The target is a winged helix-turn-helix domain-containing protein from Halobacteria.

Target sequence: MSSTKDSPNTEDSGAYAEDSALTQLLGNGPKVSIIAAFLADPDPEFDYNVTEIADLAGVSRNTVYRHLDDLVDIGVIQKTRESGGSPRYKLNEDNAAAKRMAQLEWDLIDVLYEEE

Starting binder sequence: SRIRKILQEWFAKAVPIRKAAKETSDPEEREKYKEELLKVADVFSKLLSGNPQALKQFELLLKKYLIKFQ

Modelled complex:
Amino acid sequence: MSSTKDSPNTEDSGAYAEDSALTQLLGNGPKVSIIAAFLADPDPEFDYNVTEIADLAGVSRNTVYRHLDDLVDIGVIQKTRESGGSPRYKLNEDNAAAKRMAQLEWDLIDVLYEEE
Amino acid sequence: SRIRKILQEWFAKAVPIRKAAKETSDPEEREKYKEELLKVADVFSKLLSGNPQALKQFELLLKKYLIKFQ
């Protein structure tokens, strides 16, 4: 019997997405954290492999694999082509929902970090 | 807002550096880009030092940018 319940708790790490404006609003669910890993970054040409996404999102590699296909299927994340390497992913700047989430992150930064 | 403007100015300098580092195959040139990025980052971390929450977010952004130099 495999023991999936014994996975180490990764919530103690200082991951990029854990303190993002989006996760502060919506909580640290796995999909939200994965999306947040790609936000507040105006360079859409940079892509990440699964290990890098897991590190940025503060989740395990298995968690990334579990949810990434859904995010690609709806078009918010897109797979890029890499010769000879692991698959890489970036925010899909051609998707209207992805554009709106990127803008939302900046609007939340304005609200959460500024004093009036 | 002030924080958003500071972060946008950071990206105006940092994005070209990260892009140049991605495009070079020369490890010495990549190391020079990493050093340049860290110098720019020092300036912006000082601008944010009066806002601990924004500084923490900036340090995580810097960590994200450095991932490509490993």

All structures and binding effects described here were predicted by computation, and none was measured.

## Trial 1

The binder received Gln53→Lys/Gln57→Asn/Leu61→Met/Ile67→Val in its third helix. Both glutamines had rested against the target's Tyr113, Leu61 against its Tyr16, and Ile67 against its Glu52 and Leu56. Predicted affinity was about the same, so the starting design remained the running best. The new side chains kept those partners, except that Val67 no longer reached Leu56, which may explain the lack of effect.

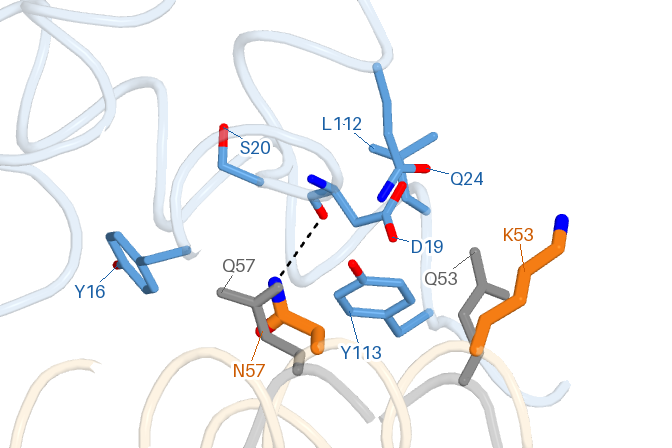
Gln57→Asn and Gln53→Lys near the target's Asp19, Gln24 and Tyr113, with old side chains gray, new ones orange and target residues blue. Here and below, any dashes link polar atoms that lie close in one sampled model; the discussion ignores those that don't recur across predictions.

## Trial 2

Ser1→Gly/Ile3→Pro/Phe11→Ser/Lys22→Arg altered the binder's tip and first helix. On the target, Ser1 had hydrogen-bonded to Asp110, Ile3 had touched Tyr113, Phe11 had covered Ala40, Asp41, Pro42 and Trp106, and Lys22 had met Phe46 and the Glu45 backbone. The modelled interface neither improved nor deteriorated, and the set was dropped. Gly1 and Pro3 made no lasting contact, Ser11 kept only Pro42, and Arg22 only Phe46. The contacts do not explain why these losses were tolerated.

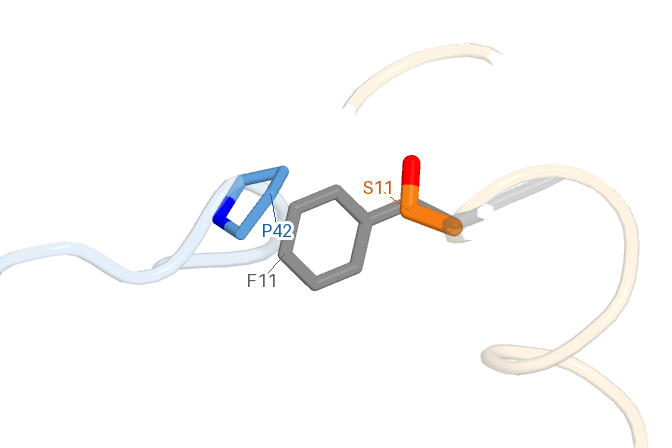
Phe11→Ser beside the target's Pro42, with the old binder laid onto the new pose.

## Trial 3

Lys56→His replaced a binder lysine that formed a salt bridge with the target's Asp19. By the model, the variant was about as likely to bind as the running best, which stayed. His56 lay against Asp19 and hydrogen-bonded to it, suggesting that this position did not need a full positive charge.

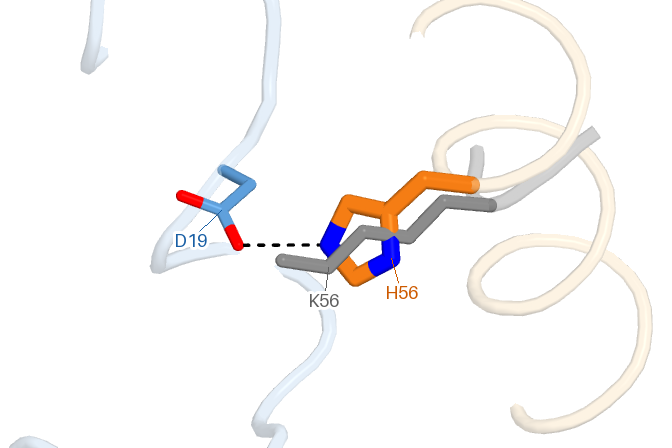
Lys56→His beside the target's Asp19.

## Trial 4

Gln8→Arg/Phe11→Lys/Gln57→Ile/Ile67→Phe changed both of the binder's contacting helices. Gln8 had grazed the target's Trp106, Phe11 had spanned its Ala40–Pro42 loop and Trp106, Gln57 had touched its Tyr113, and Ile67 its Glu52 and Leu56. The set was predicted to destabilize the complex and was discarded. The model could not place this binder reliably, so neither new contacts nor a responsible replacement could be identified.

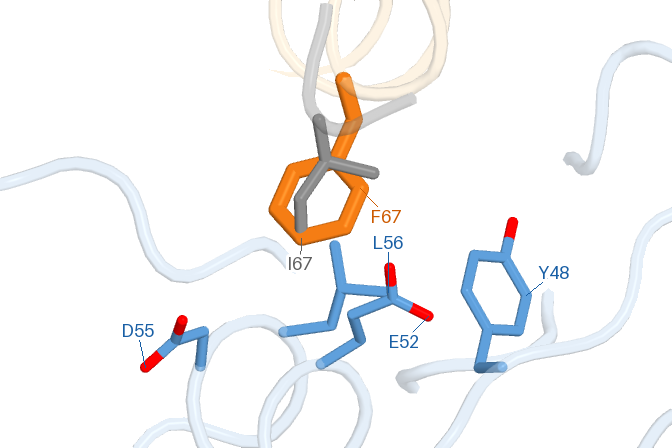
Ile67→Phe with the target's Tyr48, Glu52, Asp55 and Leu56.

## Trial 5

Next came Leu7→Pro/Val15→Thr/Arg18→Lys/Asn51→Arg. Leu7 had leaned on the target's Trp106, Val15 on its Pro42 and Asp43, and Asn51 faintly on its Tyr113. Arg18 had paired with the target's Asp41 while contacting Phe46 and Tyr48. Predicted affinity decreased, and the running best stood. The pose was too uncertain to interpret, although proline, which lacks a backbone amide hydrogen, may have disrupted the first helix.

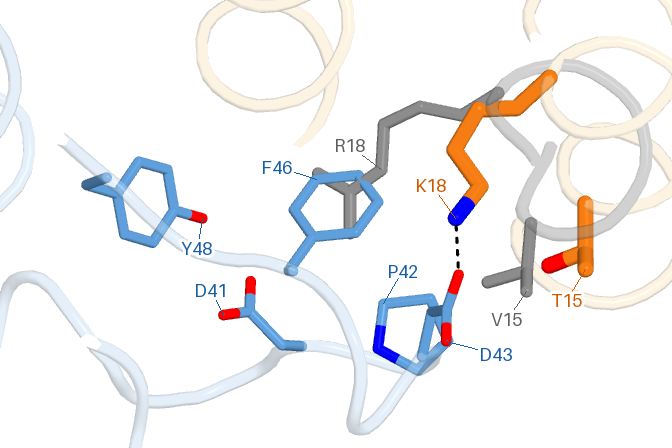
Arg18→Lys and Val15→Thr with the target's Asp41, Pro42, Asp43, Phe46 and Tyr48.

## Trial 6

In Ile3→Tyr/Lys22→Val/Lys56→Asn/Ile67→Arg, the outgoing residues had contacted the target at Tyr113, at Glu45 and Phe46, at Asp19, and at Glu52 and Leu56, respectively. This binder was less likely to bind, by the model, and was set aside. Tyr3 added the target's Ile109, Val22 kept Phe46, and Asn56 hydrogen-bonded to Asp19. Arg67 gained a salt bridge with the target's Asp55 but left Leu56. Position 67 may prefer a compact nonpolar side chain, though its effect was not isolated.

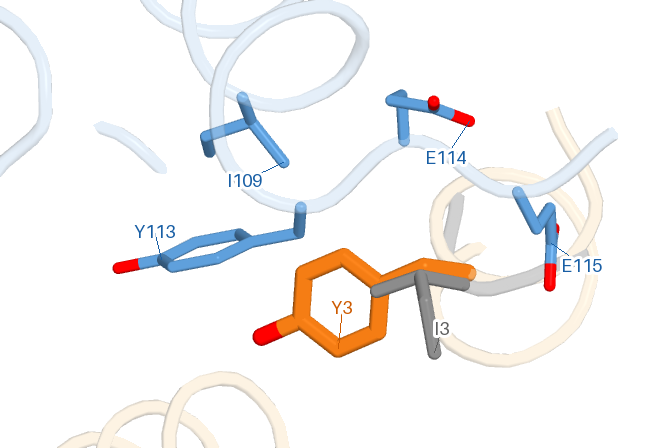
Ile3→Tyr near the target's Ile109, Tyr113 and Glu115.

## Trial 7

Arg4→Pro/Leu7→Arg/Phe11→Leu/Lys22→Arg reworked the first helix. Arg4 had formed salt bridges with the target's Asp107 and Asp110 and, like Leu7 and Phe11, had touched its Trp106. Phe11 had also covered the target's Ala40–Pro42 loop, and Lys22 had reached its Glu45 and Phe46. The modelled interface deteriorated, so nothing was retained. Arg7 kept Trp106 and paired with Asp110, but Pro4 merely lay against Asp110, Leu11 against Pro42 and Arg22 against Phe46. The binder's Ser1 and Ile3 also lost their partners, suggesting that the start of the helix had loosened.

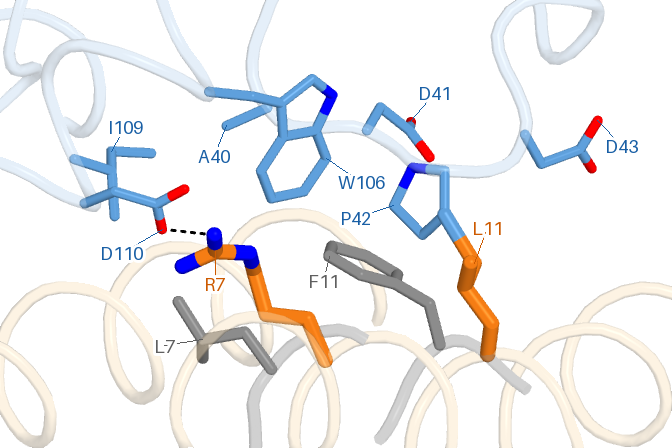
Phe11→Leu and Leu7→Arg near the target's Pro42, Trp106 and Asp110.

## Trial 8

Ile3→Val shortened a binder side chain that rested on the target's Tyr113. It was expected neither to help nor to hurt, and was not adopted. Valine still reached the ring, so isoleucine's extra carbon apparently contributed little.

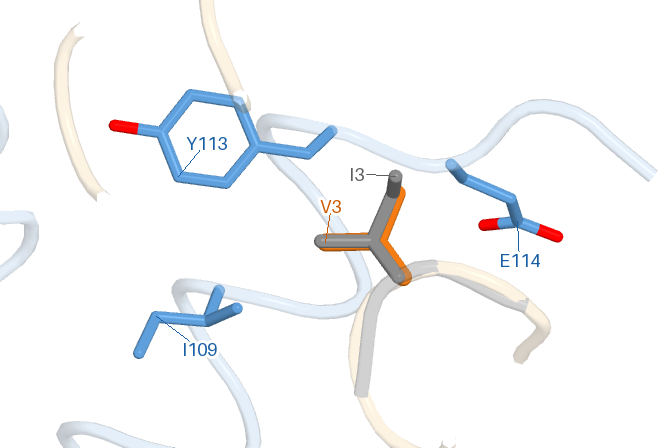
Ile3→Val near the target's Ile109, Tyr113 and Glu114.

## Trial 9

Phe11→Tyr/Val15→Ala/Gln53→Glu replaced binder residues that had touched, in turn, the target's Ala40–Pro42 loop and Trp106, its Pro42 and Asp43, and its Tyr113. The combination was expected to hurt binding and was rejected. Tyr11 hydrogen-bonded to the Ala40 backbone, but Ala15 lost steady contact, and the binder's Tyr65 lost its hydrogen bond to the target's Asp41. Glu53 stayed on Tyr113. A weaker hold on the loop, or extra negative charge facing an acidic target, could have been responsible.

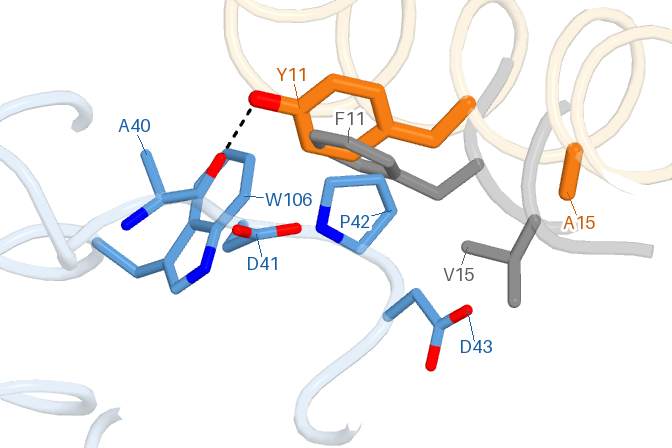
Phe11→Tyr and Val15→Ala near the target's Ala40–Asp43 loop and Trp106.

## Trial 10

Leu60→Ala trimmed a binder residue that lay against the target's Tyr16. Predicted affinity held level, as did the running best. Ala60 still touched Tyr16 and also met the target's Asp19, implying that leucine's larger side chain had added little here.

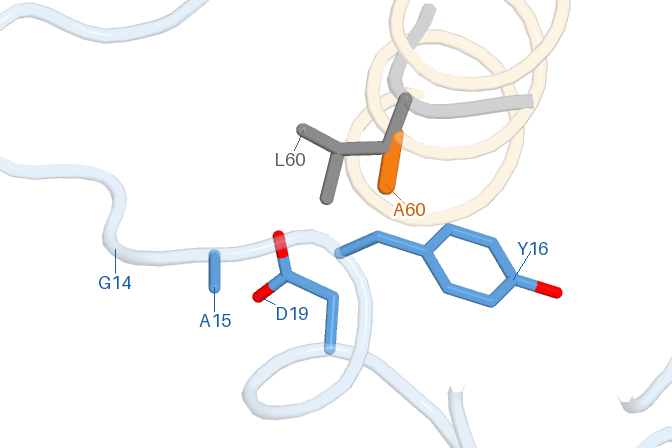
Leu60→Ala near the target's Tyr16 and Asp19.

## Trial 11

Gln57→Asp put a shorter, acidic side chain where the binder touched the target's Tyr113. Predicted affinity increased, and this variant became the running best. Asp57 hydrogen-bonded to Tyr113 and contacted the target's Asp19, while the binder's Ala54 settled against Tyr113. A carboxylate is a good acceptor for a tyrosine hydroxyl, which probably outweighed repulsion from the target's nearby Glu105. Asparagine had made no such bond in trial 1.

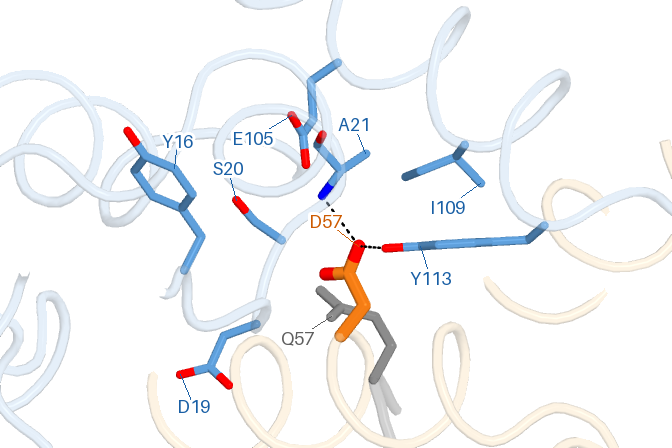
Gln57→Asp among the target's Asp19, Ser20, Glu105 and Tyr113.

## Trial 12

Phe11→Tyr/Gln53→Ile/Ala54→Gly/Leu61→Val was made on the Asp57 design. There, Phe11 covered the target's Ala40–Pro42 loop and Trp106, Gln53 hydrogen-bonded to its Gln24, both Gln53 and Ala54 touched its Tyr113, and Leu61 met its Ala40. The model judged binding less likely, and the set was dropped. Tyr11 again bonded to the Ala40 backbone and Val61 kept Ala40, but Ile53 only brushed the target's Asp19 and Gln24, and Gly54 made no stable contact. Thinner packing around Tyr113 was a plausible cause, though Tyr11 was also shared with trial 9.

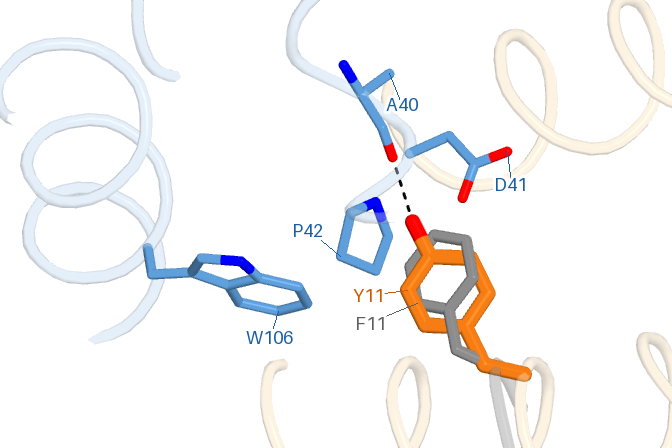
Phe11→Tyr beside the target's Ala40, Asp41, Pro42 and Trp106.

## Trial 13

Lys63→Ala removed a binder lysine that, in the running best, lay against the target's Asp55 and Leu56 and bonded to both the side chain and backbone of Asp55. The replacement was predicted to destabilize the complex and was not kept. Ala63 had no lasting partner, so the lysine's reach and charge probably mattered in this design.

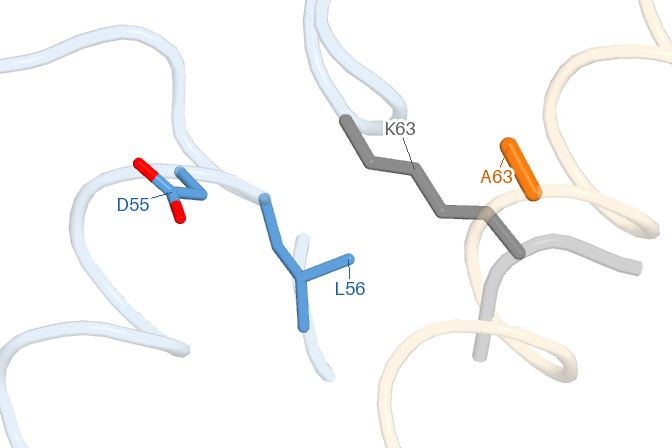
Lys63→Ala beside the target's Asp55 and Leu56.

## Trial 14

Lys68→Val replaced a binder lysine that touched the target's Tyr48, hydrogen-bonded to its Asp47 backbone and paired with its Glu52, close to its Arg88. The modelled interface improved, giving a new running best. Val68 rested on the target's Phe46, and the binder's Lys22 gained a salt bridge with the target's Asp47. Nonpolar packing and relief from repulsion by Arg88 apparently outweighed the lost polar bonds.

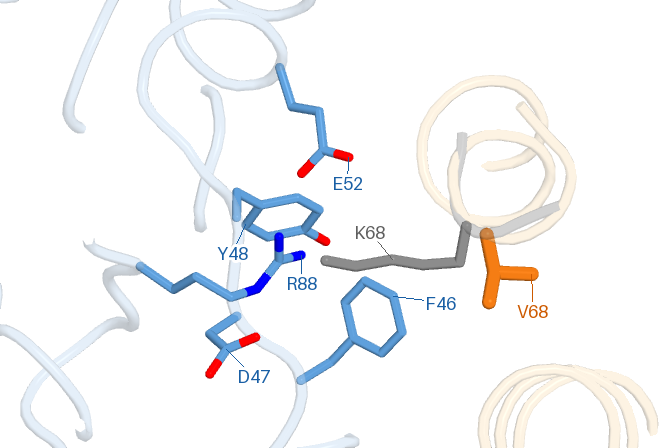
Lys68→Val among the target's Phe46, Asp47, Tyr48, Glu52 and Arg88.

## Trial 15

Leu7→Tyr/Leu60→Phe/Ile67→Val changed binder residues that had touched the target's Trp106, its Tyr16, and its Glu52 and Leu56, respectively. Together they were expected to help, and all were carried forward. Tyr7 extended from Trp106 to the target's Ile109 and Tyr113. Phe60 kept Tyr16 and added the target's Ala17, Ser20, Ala36 and Leu56, while Val67 added its Tyr48. The aromatic rings probably covered surface that leucine could not reach, but no replacement was tested alone.

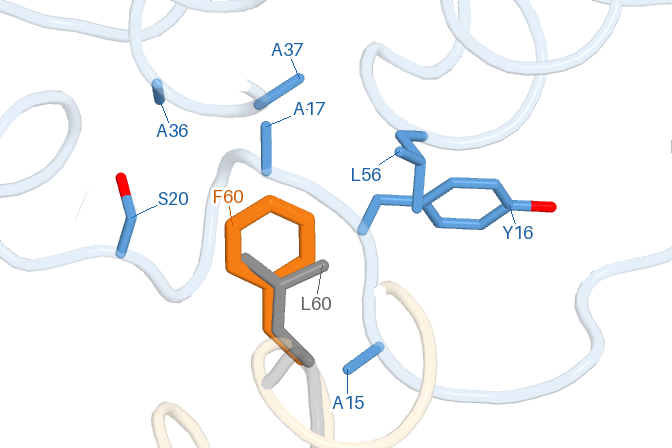
Leu60→Phe among the target's Tyr16, Ala17, Ser20, Ala36 and Leu56.

## Trial 16

Ile3→Val/Gln53→Lys/Lys56→Gly/Glu59→His followed. Ile3 had touched the target's Tyr113 and Glu115, Gln53 its Gln24 and Tyr113, and Lys56 its Asp19, while Glu59 had skimmed its Ala15. This binder was more likely to bind, by the model, and took over as the running best. Val3 and Lys53 stayed on Tyr113, Gly56 had only faint contacts, and His59 settled against the target's Glu18. The binder's Lys63 also gained a hydrogen bond to the target's Asp55 backbone. Removing an acid near Glu18 may have helped, but the contacts gave no clear explanation.

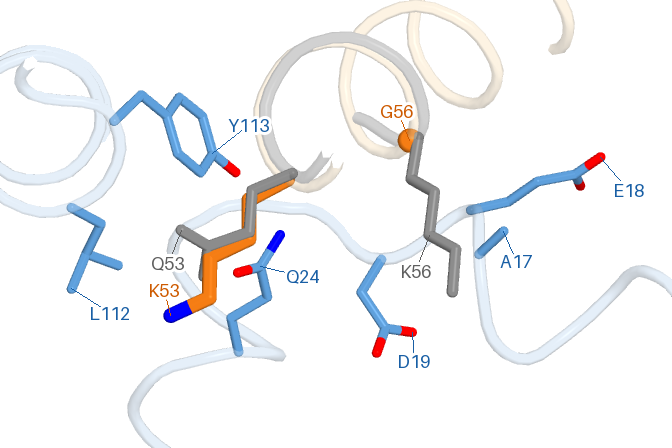
Gln53→Lys and Lys56→Gly near the target's Glu18, Asp19, Gln24 and Tyr113.

## Trial 17

Lys19→Gln changed a binder residue with no regular partner on the target. Predicted affinity was essentially unchanged, and the lysine stayed. Gln19 only grazed the target's Asp43, consistent with a peripheral position, and the binder's Lys22 lost its salt bridge to the target's Asp47 without evident cost.

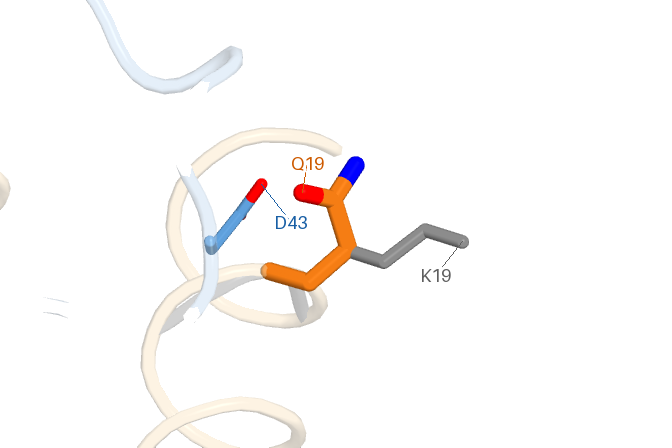
Lys19→Gln near the target's Asp43.

## Trial 18

The binder received Phe11→Gln/Lys22→Ala/Gly56→Lys/Lys63→Ala. On the target, Phe11 had covered the Ala40–Pro42 loop and Trp106, Lys22 had met Phe46 and Asp47, Gly56 had brushed Ala17 through Asp19, and Lys63 had contacted Leu56 and the Asp55 backbone. The modelled interface was no better or worse, and the set was not adopted. Gln11 touched Pro42 and bonded to the Ala40 backbone, Lys56 returned to Asp19, and the alanines made little or no contact. Losing Lys63 may have cost less than in trial 13 because it no longer formed a salt bridge, or the other replacements may have compensated.

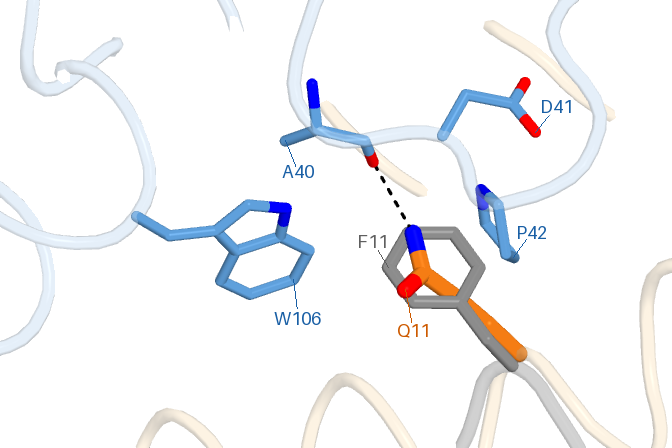
Phe11→Gln beside the target's Ala40, Asp41, Pro42 and Trp106.

## Trial 19

Leu61→Ile changed the branching of a binder side chain that by now only skimmed the target's Ala40. It was predicted to leave the stability of the complex about the same, so leucine remained. Ile61 made equally faint contact, which probably explains the similar result.

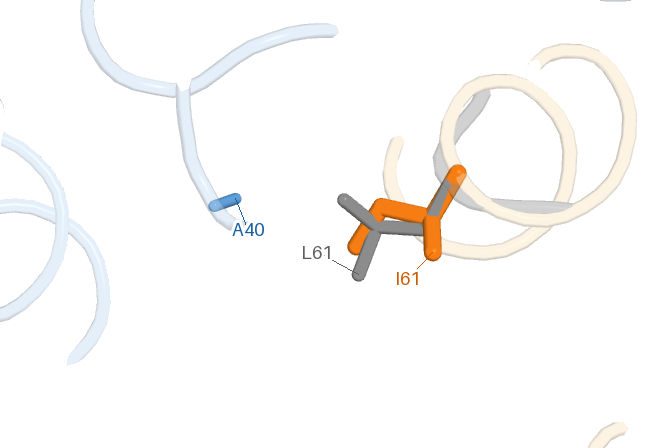
Leu61→Ile near the target's Ala40.

## The final design

The overall best came from trial 16 and included the replacements from trials 11, 14 and 15. By the model, it was far more likely to bind than the starting design, and its interface was predicted with confidence.

Final binder sequence: SRVRKIYQEWFAKAVPIRKAAKETSDPEEREKYKEELLKVADVFSKLLSGNPKALGDFHFLLKKYLVVFQ

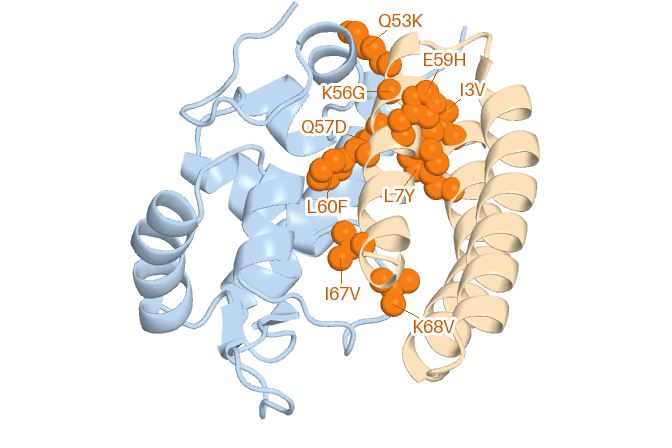
The final complex, with the target pale blue, the binder pale orange and side chains that differ from the start as orange spheres.

## What the target wants

The predictions favored a binder that surrounds the target's Tyr113 and covers its nonpolar patches. The clearest single gains came from Asp57, accepting a hydrogen bond from Tyr113, and Val68, resting on the target's Phe46. Aromatic rings at binder positions 7 and 60 and a compact Val67 were favored as a group, with Tyr7 spanning the target's Trp106, Ile109 and Tyr113, and Phe60 and Val67 flanking its Leu56. Binder positions 53 and 54 also lined Tyr113, while position 3 accepted valine or isoleucine.

Positive side chains suited the target's acidic patches in the models: Arg4 at Asp107 and Asp110, Arg18 at Asp41 and Asp43, and Lys63 at Asp55. Of these, only Lys63 was tested alone, and its value appeared to depend on context. Phe11 bridged the target's Ala40–Pro42 loop and Trp106, and no set replacing it improved the prediction, though sets with serine or glutamine held level. Binder positions 19, 56 and 61 tolerated the single replacements tried.

The predictions argued against lysine at binder position 68, near the target's Arg88, despite its salt bridge. With less certainty, since each came with other replacements, they also disfavored proline at 4 or 7, tyrosine at 11, phenylalanine or arginine at 67, and stripping away the packing around the target's Tyr113.